# Strand pairing and helical packing in a minibinder against ParE

The binding site on ParE, a plasmid stabilization system protein from Gammaproteobacteria, poses a mixed chemical problem. A strand offers backbone groups for hydrogen bonding, while neighbouring helices present nonpolar side chains among charged ones. A binder must cover the greasy surface without leaving buried polar groups unpartnered.

The target sequence is: MRLKFTHESFNDLVRLREFIAEKNPSAAEKYARKLMSTIQNLIINPELGKILDEKPDVRELVAGNYIVRYSLRGDIIYILKVWHGKEYR

The starting design, an 89-residue minibinder, is: EPPDYLEVDEEIQEDIREIATLAPDIPPSEVFFMFIAIVSAVRKGNPEEAYEEAKKKLESVKDPEIRELVLKVIRRLIKRIARQFEEQQ

Backbone model:
Amino acid sequence: MRLKFTHESFNDLVRLREFIAEKNPSAAEKYARKLMSTIQNLIINPELGKILDEKPDVRELVAGNYIVRYSLRGDIIYILKVWHGKEYR
Amino acid sequence: EPPDYLEVDEEIQEDIREIATLAPDIPPSEVFFMFIAIVSAVRKGNPEEAYEEAKKKLESVKDPEIRELVLKVIRRLIKRIARQFEEQQ
């Protein structure tokens, strides 16, 4: 499987980095490792996420406090959005 | 054709692993955050800013020979990311 981050999802990563560094520096290592392992697990098992009722081509994977929204197209995983469960979305 | 994606391919993954191997005292979260900052700067058309930000973050690496080796890997990583964005245009 090939992993691609959309422009929006990469901006989500930038925002999350800033949020973690400013608000939760003591937990930053744990949160970053969890996010990284979640993304790597999608490469290995792309169907981990739950299919959304309103968007059948879109899946969500919940890993700890992180939510990863993505879609599968052929051999490509498109990461669409990434956020922390304590953000508004 | 989908717009601007970043593909995290094997070459990019190998560069990230080499940084972690050369400078194991840098926490994995900081390597990940450095990667995010690099991609953001290159997307904005500022590859020199990406290099200078990385150079600043590497001030904590005491061995100047290791620091220079890591900087060489970072320059290569910047070129790979820039090439992806140029190929999408």

Every structure and outcome here comes from computational prediction, not from an assay. In the starting complex, the binder's first strand pairs with target L3 and F5, and its helix 2 lies against the target helices. Each variant makes replacements in the working design, meaning the best binder so far.

## The start of helix 2 and the paired strand

S29G removes a serine side chain near the start of helix 2. The serine rests against target E29 and hydrogen bonds to it through both hydroxyl and backbone. Computed binding goes up, and S29G enters the working design. Glycine keeps the backbone bond, binder E30 adds another to the same glutamate, and binder P27 settles against it. Farther away, binder V8 gains packing with target L3. Removing the side chain probably lets the carboxylate approach the backbone amides exposed at the start of the helix.

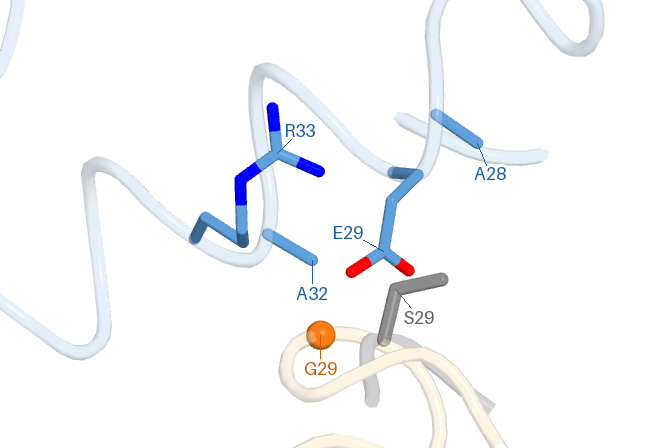
S29G near target A28, E29, A32 and R33, with the old side chain in gray, the new residue in orange and target residues in blue. These views use one predicted model apiece and draw its polar contacts as dashes; the description keeps to bonds found in a majority of the models.

E7Q exchanges an acid for an amide on the binder strand, where the glutamate forms a salt bridge with target R2 and lies against target K4. The predicted effect is strongly negative. The variant cannot be placed on the target with confidence, so its contacts are unknown, although loss of the charge pair is a plausible cause.

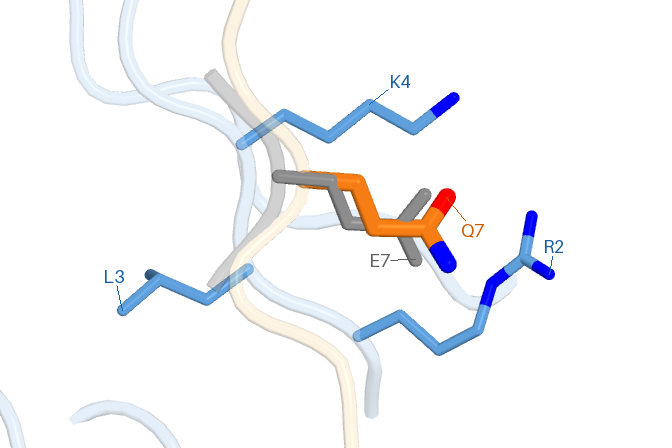
E7Q beside target R2, L3 and K4.

F32I puts a branched aliphatic side chain in place of a ring that covers target L35 and M36. Computed binding goes down. Isoleucine retains only the methionine contact, and binder P28 separates from target R33. Although other contacts appear, the shorter side chain seems unable to span this nonpolar patch.

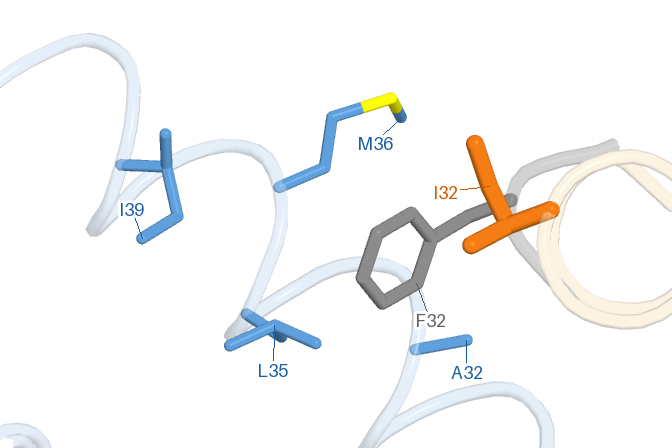
F32I with target A32, L35, M36 and I39.

E7A cuts the glutamate that engages target R2 and K4 back to a methyl group. Computed binding falls sharply. The binder adopts a different pose, with the alanine against target H7 and F10. This suggests that the glutamate helps hold the strand in its original position.

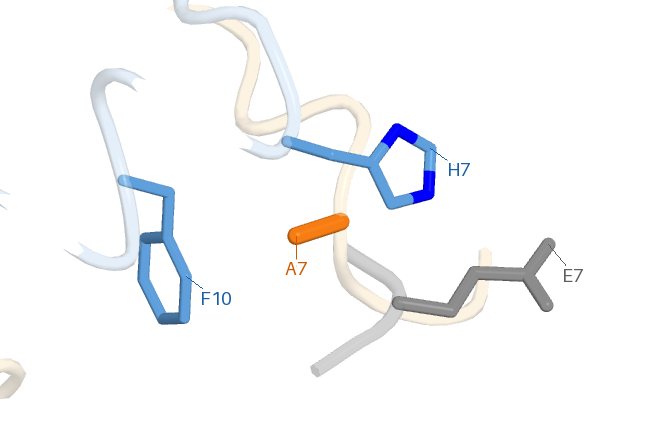
E7A near target H7 and F10, with the old binder laid onto the new pose.

F33Y adds a hydroxyl to a ring lying among target R17, I20 and A32, at a position whose backbone also hydrogen bonds to that arginine. The predicted effect is negative. Tyrosine reaches target A28 and bonds to its backbone, but gives up the I20 contact and the bond to R17. Satisfying the hydroxyl may draw the ring out of a more favorable seat.

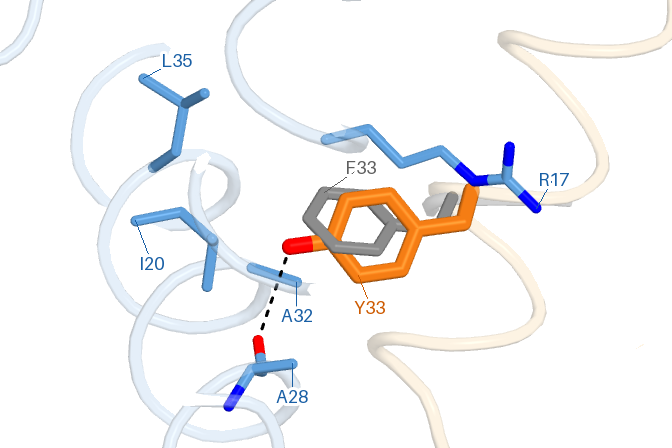
F33Y among target R17, I20, A28, A32 and L35.

V8E + F32L alters strand and helix together. The valine pairs with the backbone of target L3 and touches target L3 and F5, while the phenylalanine covers target L35 and M36. A large drop in computed binding follows. In a changed pose, binder E8 forms a salt bridge with target K4 and a backbone bond to target H7, and binder L32 meets target F5, F10 and M36. A charge probably suits the valine's nonpolar site poorly, but the two replacements cannot be judged separately.

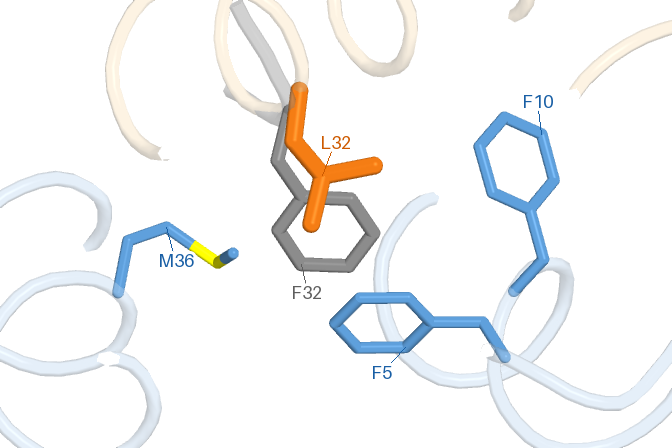
F32L near target F5, F10 and M36, with the old binder superimposed on the new pose.

## The amino terminus and the helical face

E1S replaces the binder's first residue, a glutamate that only grazes target R73 and Y78. The predicted effect is positive, and the working design now carries S29G + E1S. Serine finds no lasting partner, but neighbouring binder P2 comes to rest on target H7. The benefit may therefore be indirect, arising from how the terminal loop settles.

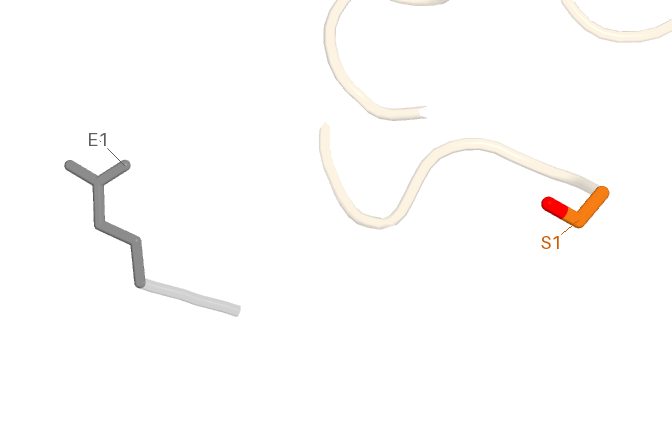
E1S with the old binder laid onto the new pose and no target residue close enough to draw.

A37R introduces a long, positive side chain where alanine makes only marginal contact with target R17. Computed binding goes down. The new arginine merely brushes target E18, forming no salt bridge. Among other shifts, binder F33 loses its backbone bond to target R17 and binder P2 leaves target H7. Crowding or repulsion near the target arginine could be responsible.

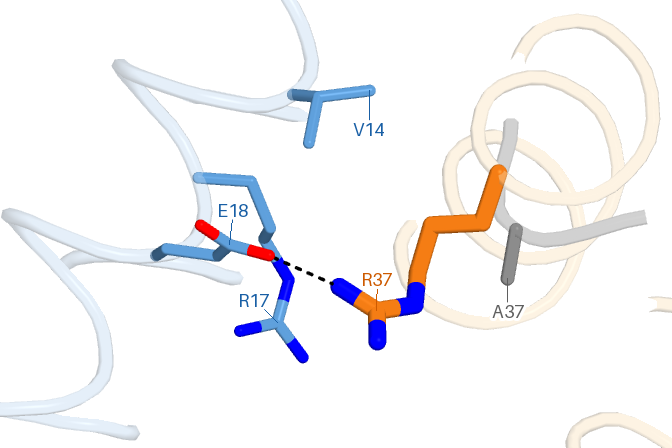
A37R beside target V14, R17 and E18.

L6D + F33S makes two nonpolar positions polar. The leucine pairs with the backbone of target F5 and leans on target F10, and the phenylalanine sits among target R17, I20 and A32. The predicted effect is large and negative. The binder repositions, with its aspartate hydrogen bonding to target H7 and its serine to target E29. These bonds apparently fail to repay the lost nonpolar burial, though each replacement's share is unknown.

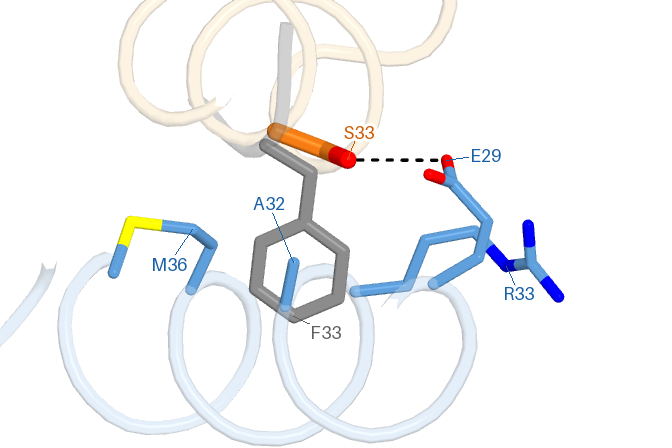
F33S near target E29, A32, R33 and M36, with the old binder overlaid on the new pose.

S40Y places a large ring where serine scarcely reaches target F10 and V14. Computed binding declines. Tyrosine does contact target V14, but binder I36 loses its own contact there, and the backbone bond from binder F33 to target R17 disappears. The ring seems to displace existing packing instead of extending it.

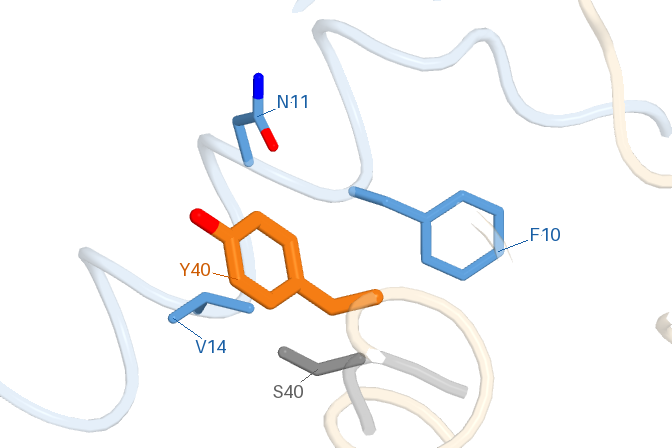
S40Y with target F10, N11 and V14.

I36Q + R43A changes an isoleucine that contacts target F10, L13, V14 and R17, together with an arginine that hydrogen bonds to target H7 and N11 and lies on target F10. Computed binding goes down steeply. Glutamine retains only target L13, and alanine touches only target H7. Reduced coverage of the target helix is a possible explanation, but neither replacement is tested alone.

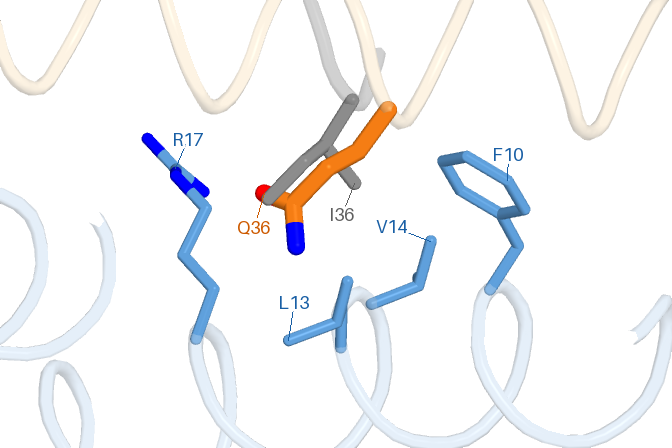
I36Q facing target F10, L13, V14 and R17.

## The strand and the surface around target F10 and R17

E7Q recurs, now in the working design that includes E1S, where the glutamate still pairs with target R2 and lies along target K4. The predicted effect is again strongly negative. This time the contacts can be read: glutamine keeps the lysine contact but lacks the salt bridge, and binder F33 loses its contact with target I20 and its bond to target R17. Since glutamine and glutamate are similar in size, charge is the likeliest requirement here, consistent with the alanine variant.

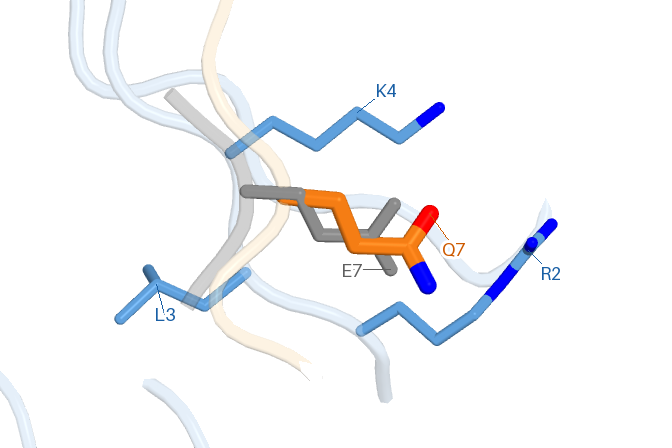
E7Q alongside target R2, L3 and K4.

L6V + R43M changes two residues that touch target F10. The leucine also pairs with the backbone of target F5, and the arginine hydrogen bonds to target H7 and N11. Computed binding rises, and both replacements join the working design. Valine preserves the leucine's contacts, methionine keeps the ring contact without the hydrogen bonds, and binder F35 now reaches target F10 as well. Valine's preference for strands and a more nonpolar enclosure of the ring may both help, but neither replacement can take sole credit.

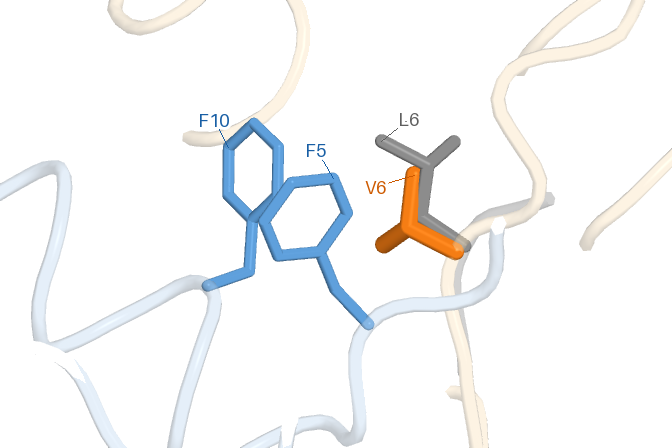
L6V beside target F5 and F10.

Y5T substitutes a small, branched residue for a strand tyrosine resting on target K4. Computed binding is essentially unchanged, and the working design keeps its tyrosine. Threonine touches target Y78 instead, while binder M43 gains contact with target H7. The aromatic ring thus appears dispensable at this position.

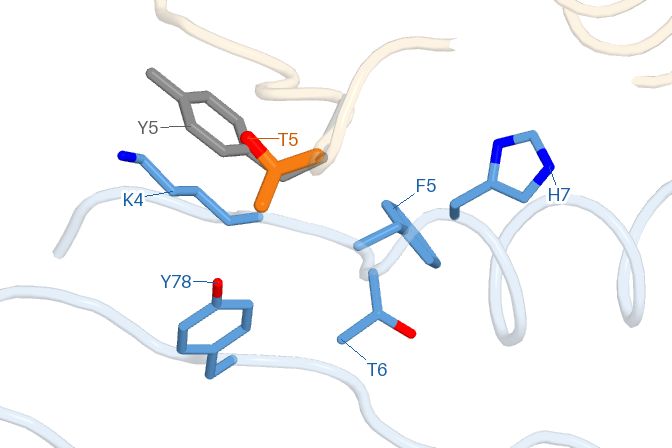
Y5T with target K4, F5, T6, H7 and Y78.

I36A shortens the isoleucine spanning target F10, L13, V14 and R17. The result is a large fall in computed binding. Alanine reaches only target L13, and binder F33 loses its contact with target I20 and its backbone bond to target R17, which now pairs with binder E30. Binder E30 also approaches the like charge of target E29. The smaller residue may cause the helix to settle less favorably in this sequence context.

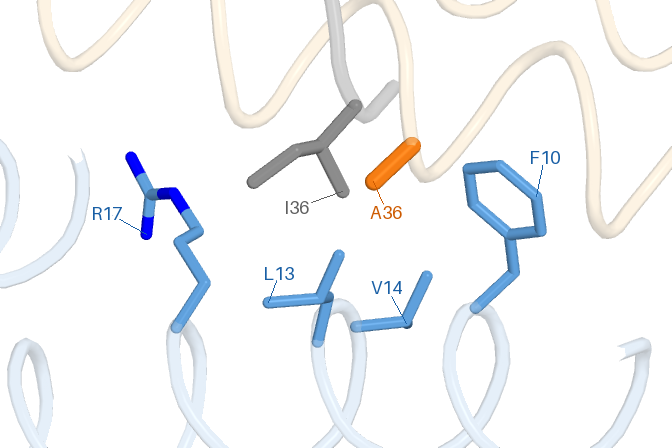
I36A opposite target F10, L13, V14 and R17.

I36A + V39A combines the same truncation with shortening of a valine that touches target F10. Computed binding stays about level with the working design, which is retained. Binder A36 again reaches only target L13, A39 still meets target F10, and binder F33 suffers the same losses. The second replacement therefore offsets the first, so a large residue at binder position 36 is not an absolute requirement. The close approach of the two glutamates is absent here, but the contacts do not clearly explain so large a recovery.

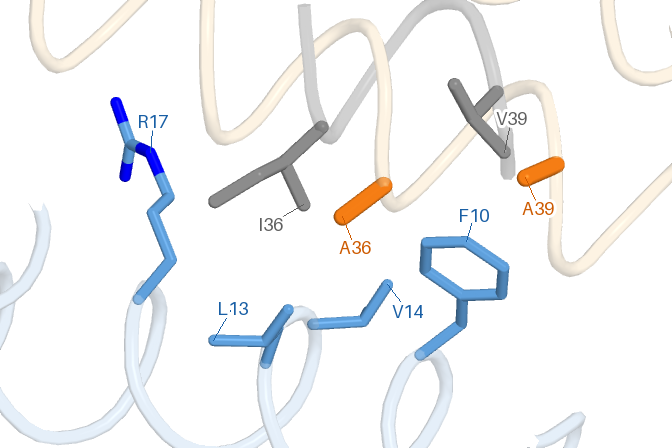
I36A + V39A with target F10, L13, V14 and R17.

F33W enlarges the ring seated among target R17, I20 and A32. The predicted effect is negative, and phenylalanine stays. Like tyrosine, tryptophan hydrogen bonds to the backbone of target A28, while the contact with target I20 and the backbone bond to target R17 are lost. The shared pattern suggests that this site suits a compact ring without a hydrogen bond donor.

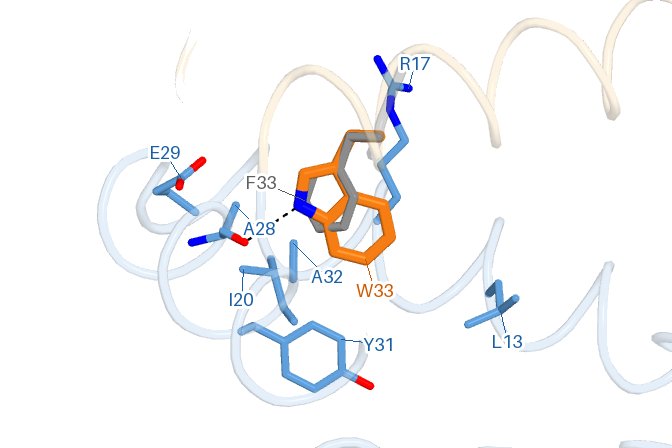
F33W among target L13, R17, I20, A28, E29, Y31 and A32.

## The interface as a whole

The best design carries E1S + L6V + S29G + R43M. Its computed binding is far above that of the starting design, and its interface is predicted with confidence.

Its sequence is: SPPDYVEVDEEIQEDIREIATLAPDIPPGEVFFMFIAIVSAVMKGNPEEAYEEAKKKLESVKDPEIRELVLKVIRRLIKRIARQFEEQQ

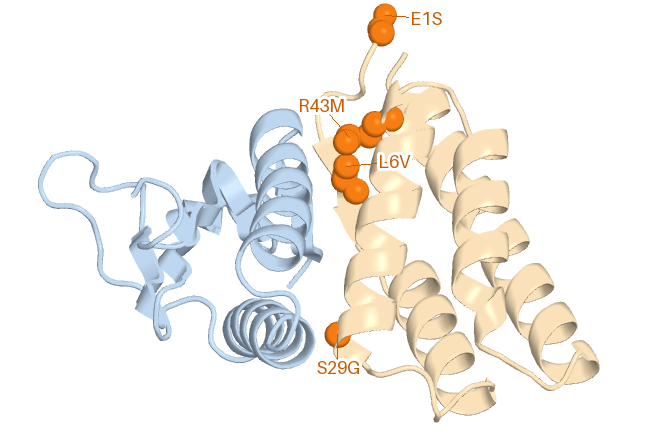
The whole final complex, with the target in pale blue, the binder in pale orange and side chains that differ from the start as orange spheres.

Along the strand, the predictions favor backbone pairing with target L3, F5 and H7, nonpolar side chains at binder positions 6 and 8, and a glutamate between them to meet target R2. Binder position 5 accepts tyrosine or threonine. Neutralizing position 7 is consistently costly, and both paired replacements that put an acid at position 6 or 8 fare badly.

On helix 2, the predictions favor glycine at binder position 29 beside target E29, phenylalanine at 32 over target L35 and M36, and phenylalanine at 33 among target R17, I20 and A32. Target F10 is best served by the nonpolar group of binder V6, F35, I36, V39 and M43, with positions 36 and 39 considered together. Serine is preferred to glutamate at the binder's amino terminus. The changes to avoid in the binder are a shorter side chain at 32, larger rings at 33, truncation of 36 alone, and bulky additions at 37 or 40, which gain peripheral contacts while disturbing established ones.